A binder for this site on the DUF2018 domain-containing protein from Campylobacter had to accommodate two kinds of chemistry on one largely helical surface. Aliphatic side chains and glycines offered nonpolar patches, but these lay among charged and polar groups, which are costly to remove from water unless a partner replaces their hydrogen bonds. The problem was examined through variants of a 94-residue minibinder. All structures and binding outcomes described here were computed, and no experimental measurement stands behind them.

Target sequence: MDGIFEGSARDKFYDILFHADRAVVSNELDKIFEIFVAMREICDENGFDEAYLQNFMAREADKIYNGLNDVYIGLSGEILSQNE

Starting binder sequence: SKMRELLYAFARFVLQSDSPALPAQGYKYLNEKAERHPELLDDPEYRRLRRELHERLGEVAAATERKLAELPPGSPEYRGNEALLREVRRRQRE

In silico complex, binder last:
Amino acid sequence: MDGIFEGSARDKFYDILFHADRAVVSNELDKIFEIFVAMREICDENGFDEAYLQNFMAREADKIYNGLNDVYIGLSGEILSQNE
Amino acid sequence: SKMRELLYAFARFVLQSDSPALPAQGYKYLNEKAERHPELLDDPEYRRLRRELHERLGEVAAATERKLAELPPGSPEYRGNEALLREVRRRQRE
């Protein structure tokens, strides 16, 4: 498998996720959930509601795509390195 | 094993990437995995990928040093490259 498929950080992440130890996966996902909750509180405090966020995601789709790839790569590395 | 295959696929993905930050991450994760599984040190593919990542760190360090020479000290871009160089050099010592 080569560069184009290998360029899909998402596919590699899910292959890793579904083969990794439950405890490792749970710990890493919980960290992301904690950050998500914190960001939601900050958005609420600043008046950024769901409609604002949906508009941002549509407007800044390339930024969201690149950010997702960074998340998949970082999670993949953390899970792989900790898995027995 | 499947996890080993996935680790190697991840390392190859890192080596194919243009991102200057990924080689240090890949090298870190390969080393961390071998700490838990020392038998990897005898696997030719692990050794090849580790060597290639280490060589890439040298390339990133040199390129980052050249960028720093051209950037205004204290600028956000300077600080970002300075942090990258520090991390790359730390990993090179491993």

In the starting model, the binder's first helix lay against the target's K12 to A20 segment and its C-terminal helix, while the second followed that C-terminal helix to the tail at N83 and E84. Each mutant was compared with the parent, meaning the best design up to that point.

## Mutant 1: K2T/K33E

Binder K2, in helix 1, rested against target H19, and binder K33, in helix 2, hydrogen-bonded to the backbone of target L80 and N83. Put simply, K2T/K33E was predicted to make the binder hold less tightly. No reliable pose emerged, and the effects of the two substitutions could not be separated.

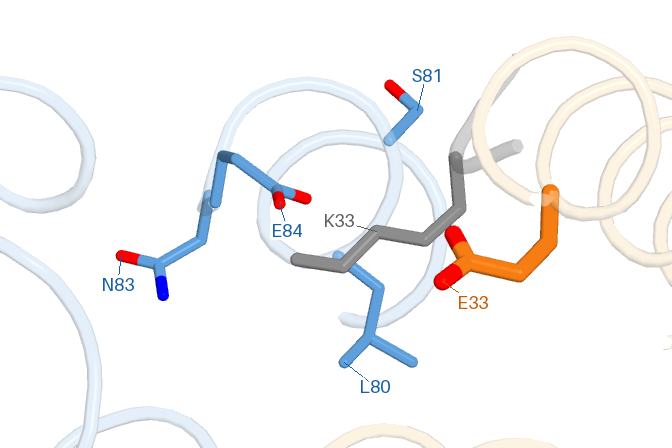
K33E near target L80, S81, N83 and E84, with the old side chain in gray, the new one in orange and target residues in blue. Dashes in these pictures mark polar contacts in a single prediction; only those that persist from model to model count as bonds in the text.

## Mutant 2: F13Y/K33L

This mutant added a hydroxyl to F13, which lay in helix 1 against target K12 and I73, and replaced the backbone-binding K33 with leucine. As for its effect, the pair hurt predicted binding. The complex could not be placed with confidence, and either a buried hydroxyl or the lost amine might have been responsible.

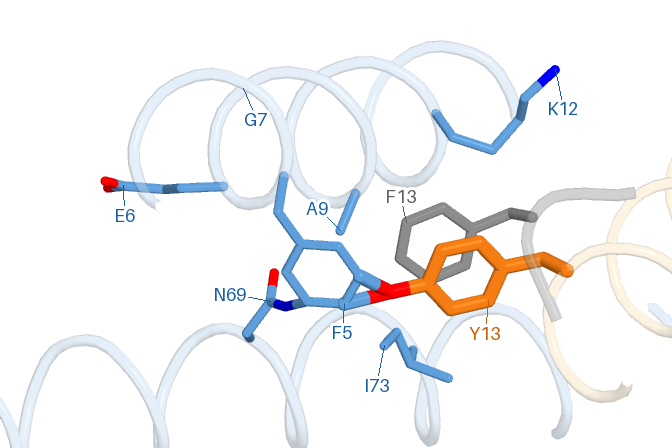
F13Y amid target residues including F5, A9, K12 and I73.

## Mutant 3: R36Q

R36, in the binder's second helix, touched target Q82 and formed a salt bridge with E84. Weaker binding was computed for R36Q. Its contacts remained uncertain, but a shorter, neutral glutamine would plausibly serve the acidic tail less well.

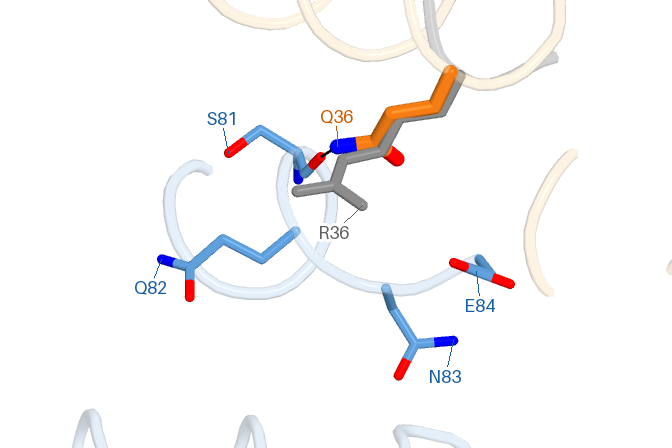
R36Q beside target S81, Q82, N83 and E84.

## Mutant 4: K33W

Here binder K33, the hydrogen-bond donor to target L80 and N83, was changed alone, to tryptophan. In short, K33W loosened the predicted association. No dependable pose was obtained, though a rigid, uncharged indole seemed unlikely to reach the backbone carbonyls as a flexible lysine did.

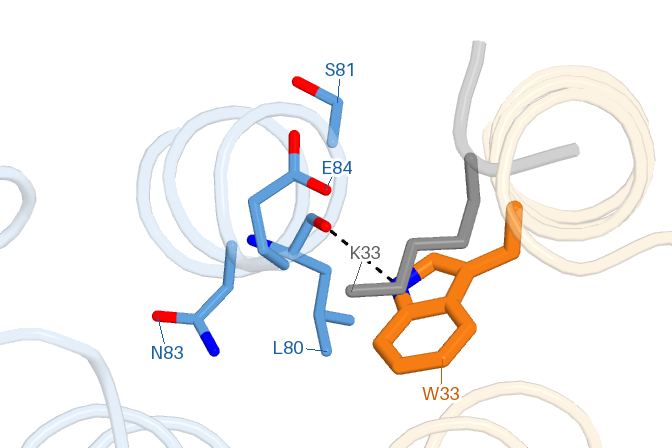
K33W beside target L80, S81, N83 and E84.

## Mutant 5: K2Y/L7V

Both substitutions fell in binder helix 1, where K2 met target H19 and L7 met target L80. Taken together, they harmed modelled binding. The binding geometry was unresolved, so neither the lost charge nor the shortened aliphatic side chain could be singled out.

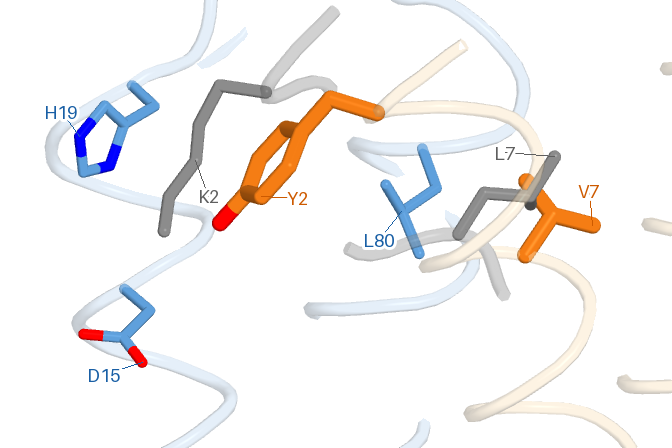
K2Y and L7V with target D15, H19 and L80.

## Mutant 6: M3L/E32V

Binder M3, in helix 1, contacted target H19, A20 and N83, while binder E32, in helix 2, hydrogen-bonded to target S81. The calculation for M3L/E32V gave weaker binding. There was no trustworthy pose to explain the result, and the starting design remained the parent.

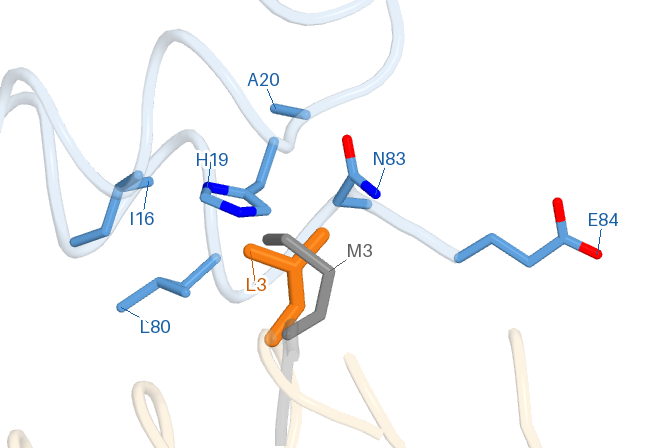
M3L among target residues including I16, H19, A20 and N83.

## Mutant 7: Y29V

Y29, in binder helix 2, lay across target G77, E78 and S81 and hydrogen-bonded to E78. Put simply, Y29V was predicted to make the binder stick more tightly, and this mutant became the parent. Valine retained only the contact with G77. Because glycine leaves the helix backbone exposed, a compact nonpolar residue may have fitted this surface better than a bulky ring, even at the price of a hydrogen bond.

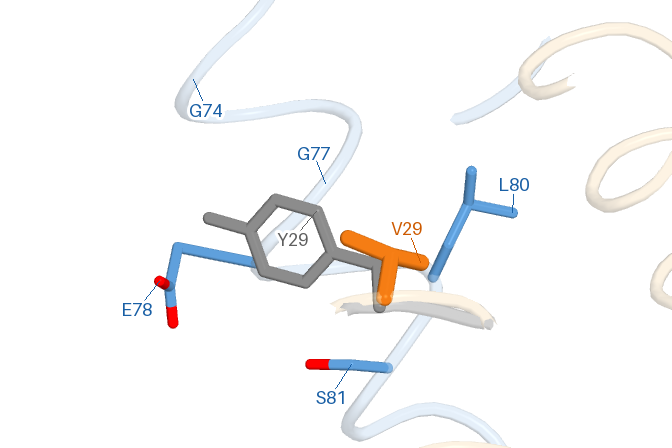
Y29V facing target G74, G77, E78, L80 and S81.

## Mutant 8: S19A/E32I

Binder S19, in the loop between the first two helices, had no persistent target contact, whereas E32 both touched and hydrogen-bonded to target S81. This combination helped predicted binding, and both substitutions were carried forward. A19 still lacked a steady partner, and I32 leaned on S81 without the hydrogen bond. Removing an acid near the target's acidic end may have contributed, but neither change was isolated, and the earlier pair containing E32V had fared worse than its parent.

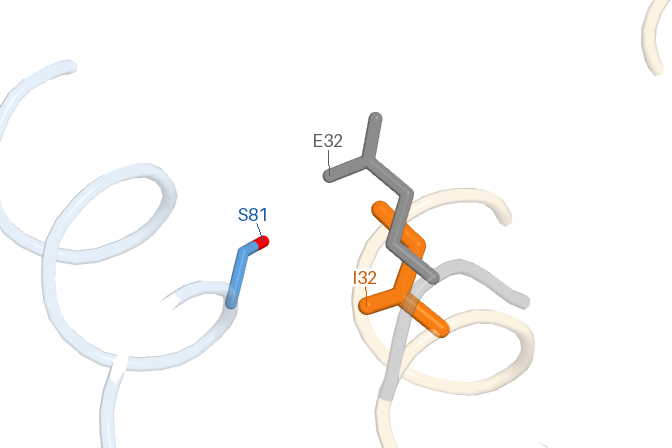
E32I next to target S81.

## Mutant 9: G74D

The binder's own G74 occupied a loop with no lasting contact to the target. Essentially unaltered binding was computed for G74D, and the parent was kept. The aspartate likewise found no partner, as expected for a position away from the interface.

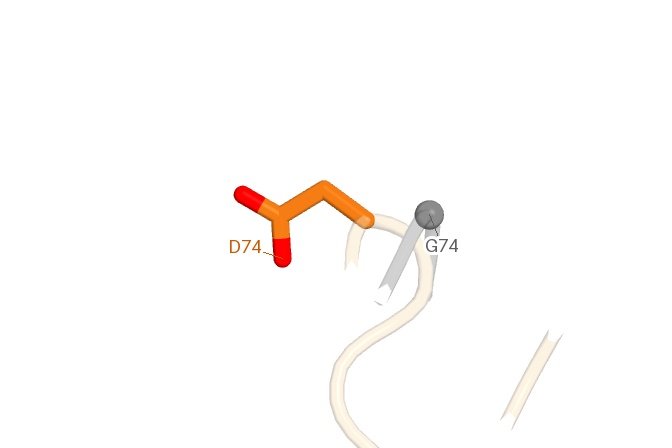
Binder substitution G74D, with no target residue near enough to be drawn.

## Mutant 10: L7I

Binder L7, which touched target L80, was exchanged for its isomer. In brief, L7I made the modelled complex less tight. Isoleucine still reached L80, so the contacts did not explain the loss. Branching at the β-carbon, shared with the valine tried earlier, may have suited helix 1 less well.

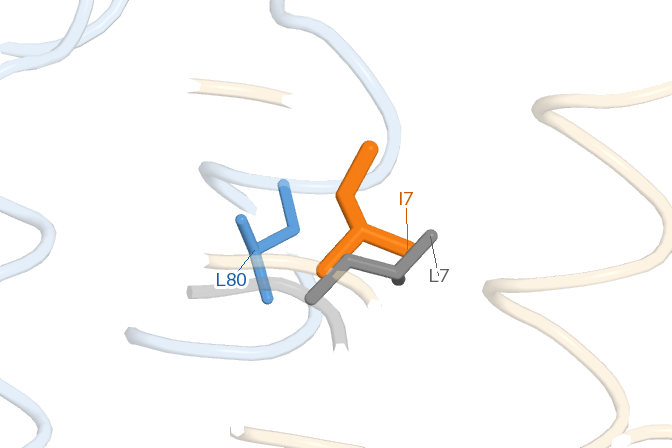
L7I next to target L80.

## Mutant 11: V29K

The parent's V29, seated on target G77, was replaced by lysine. This substitution hurt predicted binding severely. No credible pose remained, perhaps because a long, charged side chain had neither room nor adequate solvation against the glycine surface.

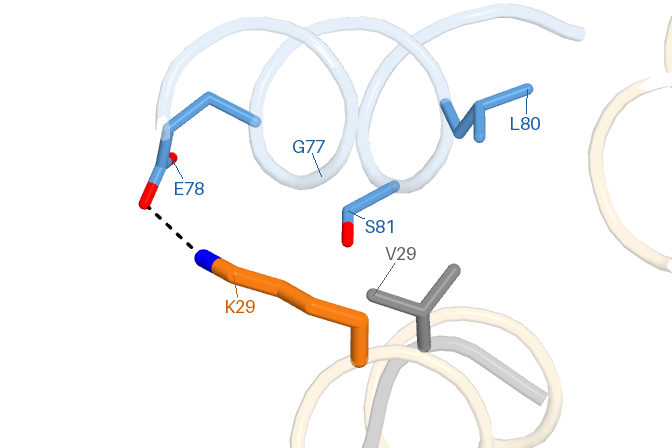
V29K facing target G77, E78, L80 and S81.

## Mutant 12: K33E

In the current parent, K33 touched target S81 and hydrogen-bonded to the backbone of L80, N83 and E84. Far weaker binding was computed for K33E on its own, and the binder could no longer be positioned reliably. Glutamate cannot donate hydrogen bonds to carbonyls and would probably be repelled by the acidic tail. Together with the leucine and tryptophan variants, this suggested a need for a flexible, positively charged donor.

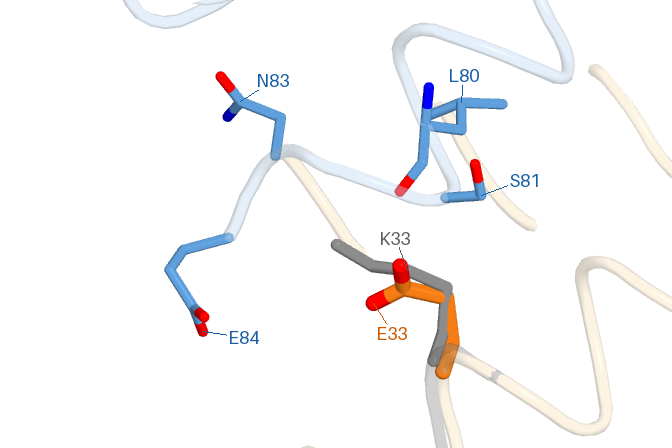
K33E beside target L80, S81, N83 and E84.

## Mutant 13: V29Y

This mutant restored the original tyrosine in place of binder V29, whose contact was target G77. Put simply, the reversion was predicted to make the binder grip less tightly. Y29 touched G77 and E78 and regained its hydrogen bond to E78, while binder M3 picked up target A20. The added contacts brought no net advantage, supporting the inference that a compact fit mattered more here.

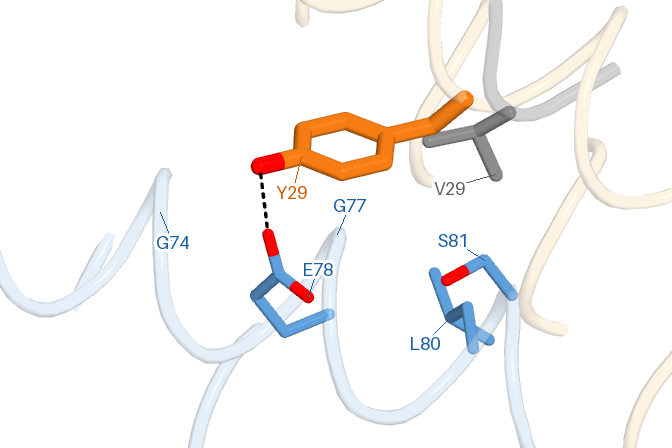
V29Y facing target G74, G77, E78, L80 and S81.

## Mutant 14: L6D

L6, in binder helix 1, lay against target D15, I16 and H19. Its replacement by aspartate helped predicted binding greatly, and the mutant became the new parent. D6 formed a salt bridge with target K12 and kept contact with I16, although it sat close to the like-charged D15.

The surroundings also changed. Binder K2 gained a salt bridge with target D15 while approaching the positive K12, and binder S17 hydrogen-bonded to target D70. Binder M3 lost target H19 and N83, and binder L7 lost target L80. The likeliest interpretation was that the binder's K2 and D6 formed a charge pair complementary to the target's D15 and K12, outweighing both the repulsions and the lost packing.

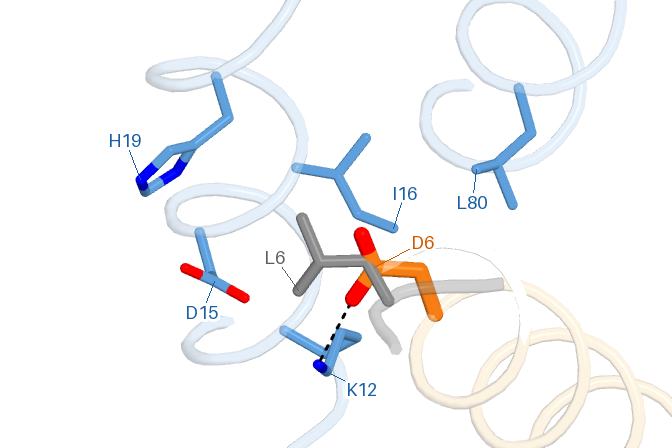
L6D with target K12, D15, I16, H19 and L80.

## Mutant 15: L22H

L22, in binder helix 2, rested on target D70 and I73. The calculation for L22H gave much weaker binding. Histidine stayed on I73 and hydrogen-bonded to D70. Binder V14 and Q25 also reached target I73, and binder K28 paired with target E78, but binder K2 left its site by target K12, D15 and H19. A polar ring on this nonpolar patch may have shifted the binder at the expense of the K2 salt bridge.

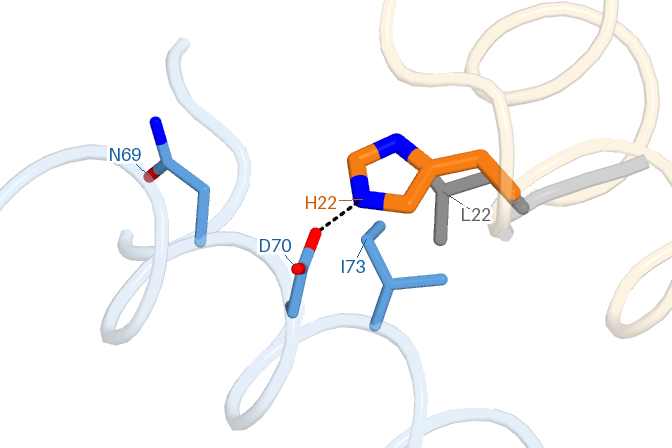
L22H near target N69, D70 and I73, with the old binder superposed on the new pose.

## Mutant 16: Q16I/A19E

Binder Q16, in helix 1, only grazed target F5, and the binder's loop residue A19 now contacted target D70. In short, Q16I/A19E was expected to bind about as tightly as before, and it was not retained. The new isoleucine had no steady contact, E19 stayed against D70 despite their like charges, and binder V29 gained target S81. These peripheral positions appeared tolerant, although opposing effects could have cancelled.

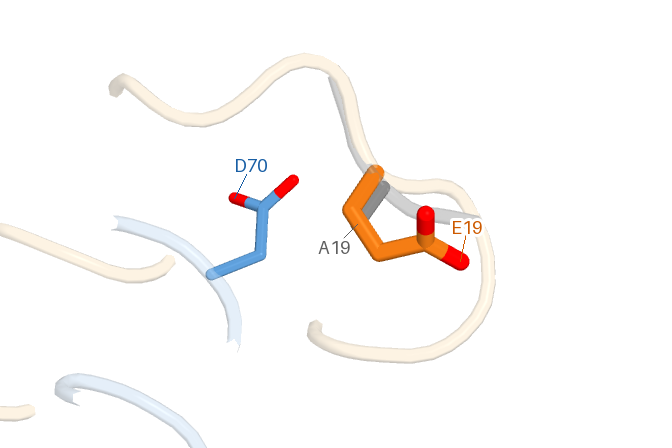
A19E next to target D70.

## Mutant 17: K2Y

The parent's K2 formed a salt bridge with target D15, touched H19 and lay near K12. Tyrosine at this position badly hurt modelled binding. Y2 made no stable contact, and the salt bridge between binder D6 and target K12 disappeared as well, suggesting that the neighbouring ion pairs supported each other.

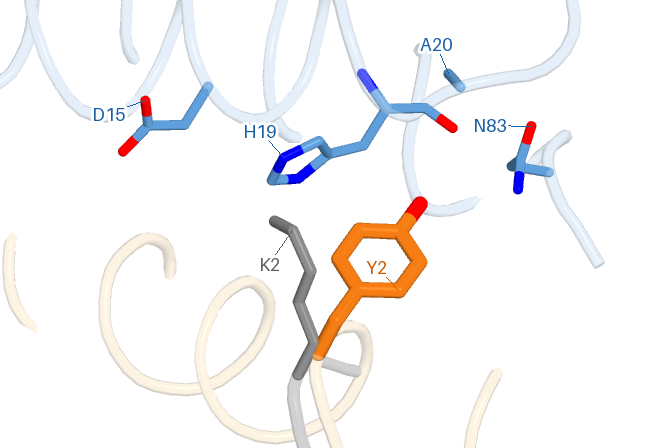
K2Y with target D15, H19, A20 and N83.

## Mutant 18: S17A

S17, in the loop after binder helix 1, hydrogen-bonded to target D70. Computed binding was about the same for S17A, so the parent stood. Alanine only brushed target D70 and I73. The lost hydrogen bond was probably worth little, as is common where water can take its place.

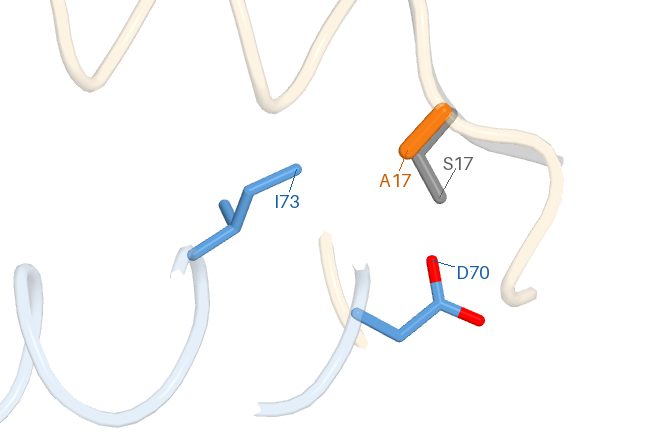
S17A near target D70 and I73.

## Mutant 19: F10Y

F10, in binder helix 1, nestled among target I73, S76, G77 and L80. Put simply, F10Y left predicted binding much as it was, and phenylalanine was kept. Tyrosine preserved the same contacts, and binder Q25 gained one with target G77. The ring presumably supplied the packing, with the hydroxyl accommodated at little cost.

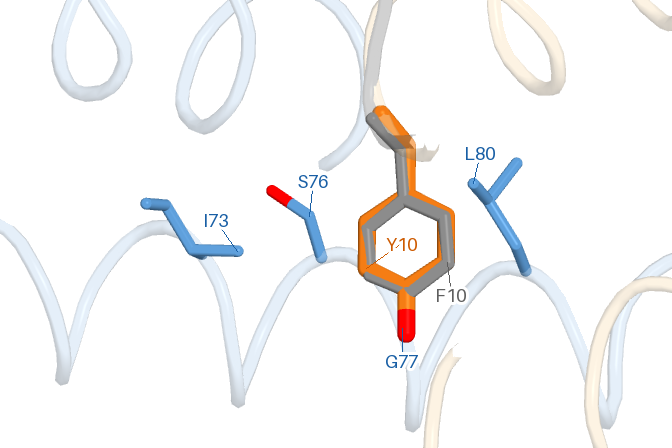
F10Y among target I73, S76, G77 and L80.

## The preferred design and the requirements of the site

The best design overall was mutant 14, which carried L6D/S19A/Y29V/E32I. It was predicted to bind far better than the starting design, through a confidently modelled interface.

Final binder sequence: SKMREDLYAFARFVLQSDAPALPAQGYKVLNIKAERHPELLDDPEYRRLRRELHERLGEVAAATERKLAELPPGSPEYRGNEALLREVRRRQRE

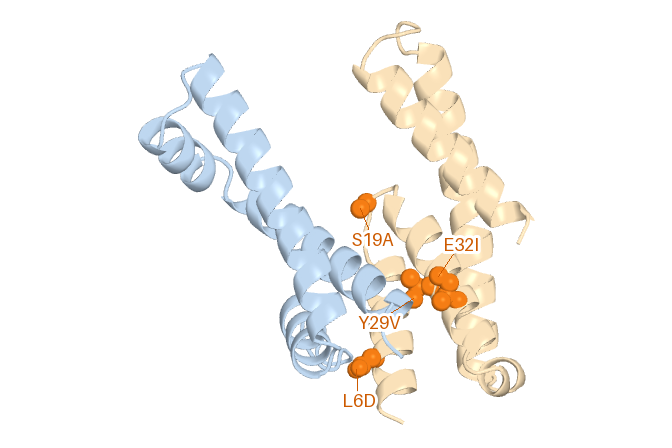
The whole final complex, with the target in pale blue, the binder in pale orange and the side chains that differ from the start as orange spheres.

The predictions favored a nonpolar centre flanked by matched charges. In the centre, an aromatic ring at binder position 10, either phenylalanine or tyrosine, covered target I73, S76, G77 and L80, while binder F13 met target S8, A9, K12 and I73. Leucine was strongly preferred to histidine at binder position 22, against target I73. Opposite target G77, compact valine at binder position 29 was preferred to tyrosine and especially to lysine. Binder I32 lay on target S81, and binder Q25 hydrogen-bonded to target E78 and the G74 backbone, although neither contribution was tested alone.

On one flank, the models favored lysine at binder position 2 and aspartate at position 6, opposite target D15 and K12. On the other, they favored long, positively charged donors at binder positions 33 and 36, which engaged the backbone of the target's C-terminal residues. Binder positions 16, 17, 19 and 74 tolerated the late or remote substitutions tried there. The changes to avoid, according to the predictions, were loss of positive charge at binder positions 2, 33 or 36, β-branching at 7, a polar ring at 22, and bulk or positive charge at 29, even where the replacement offered an additional hydrogen bond.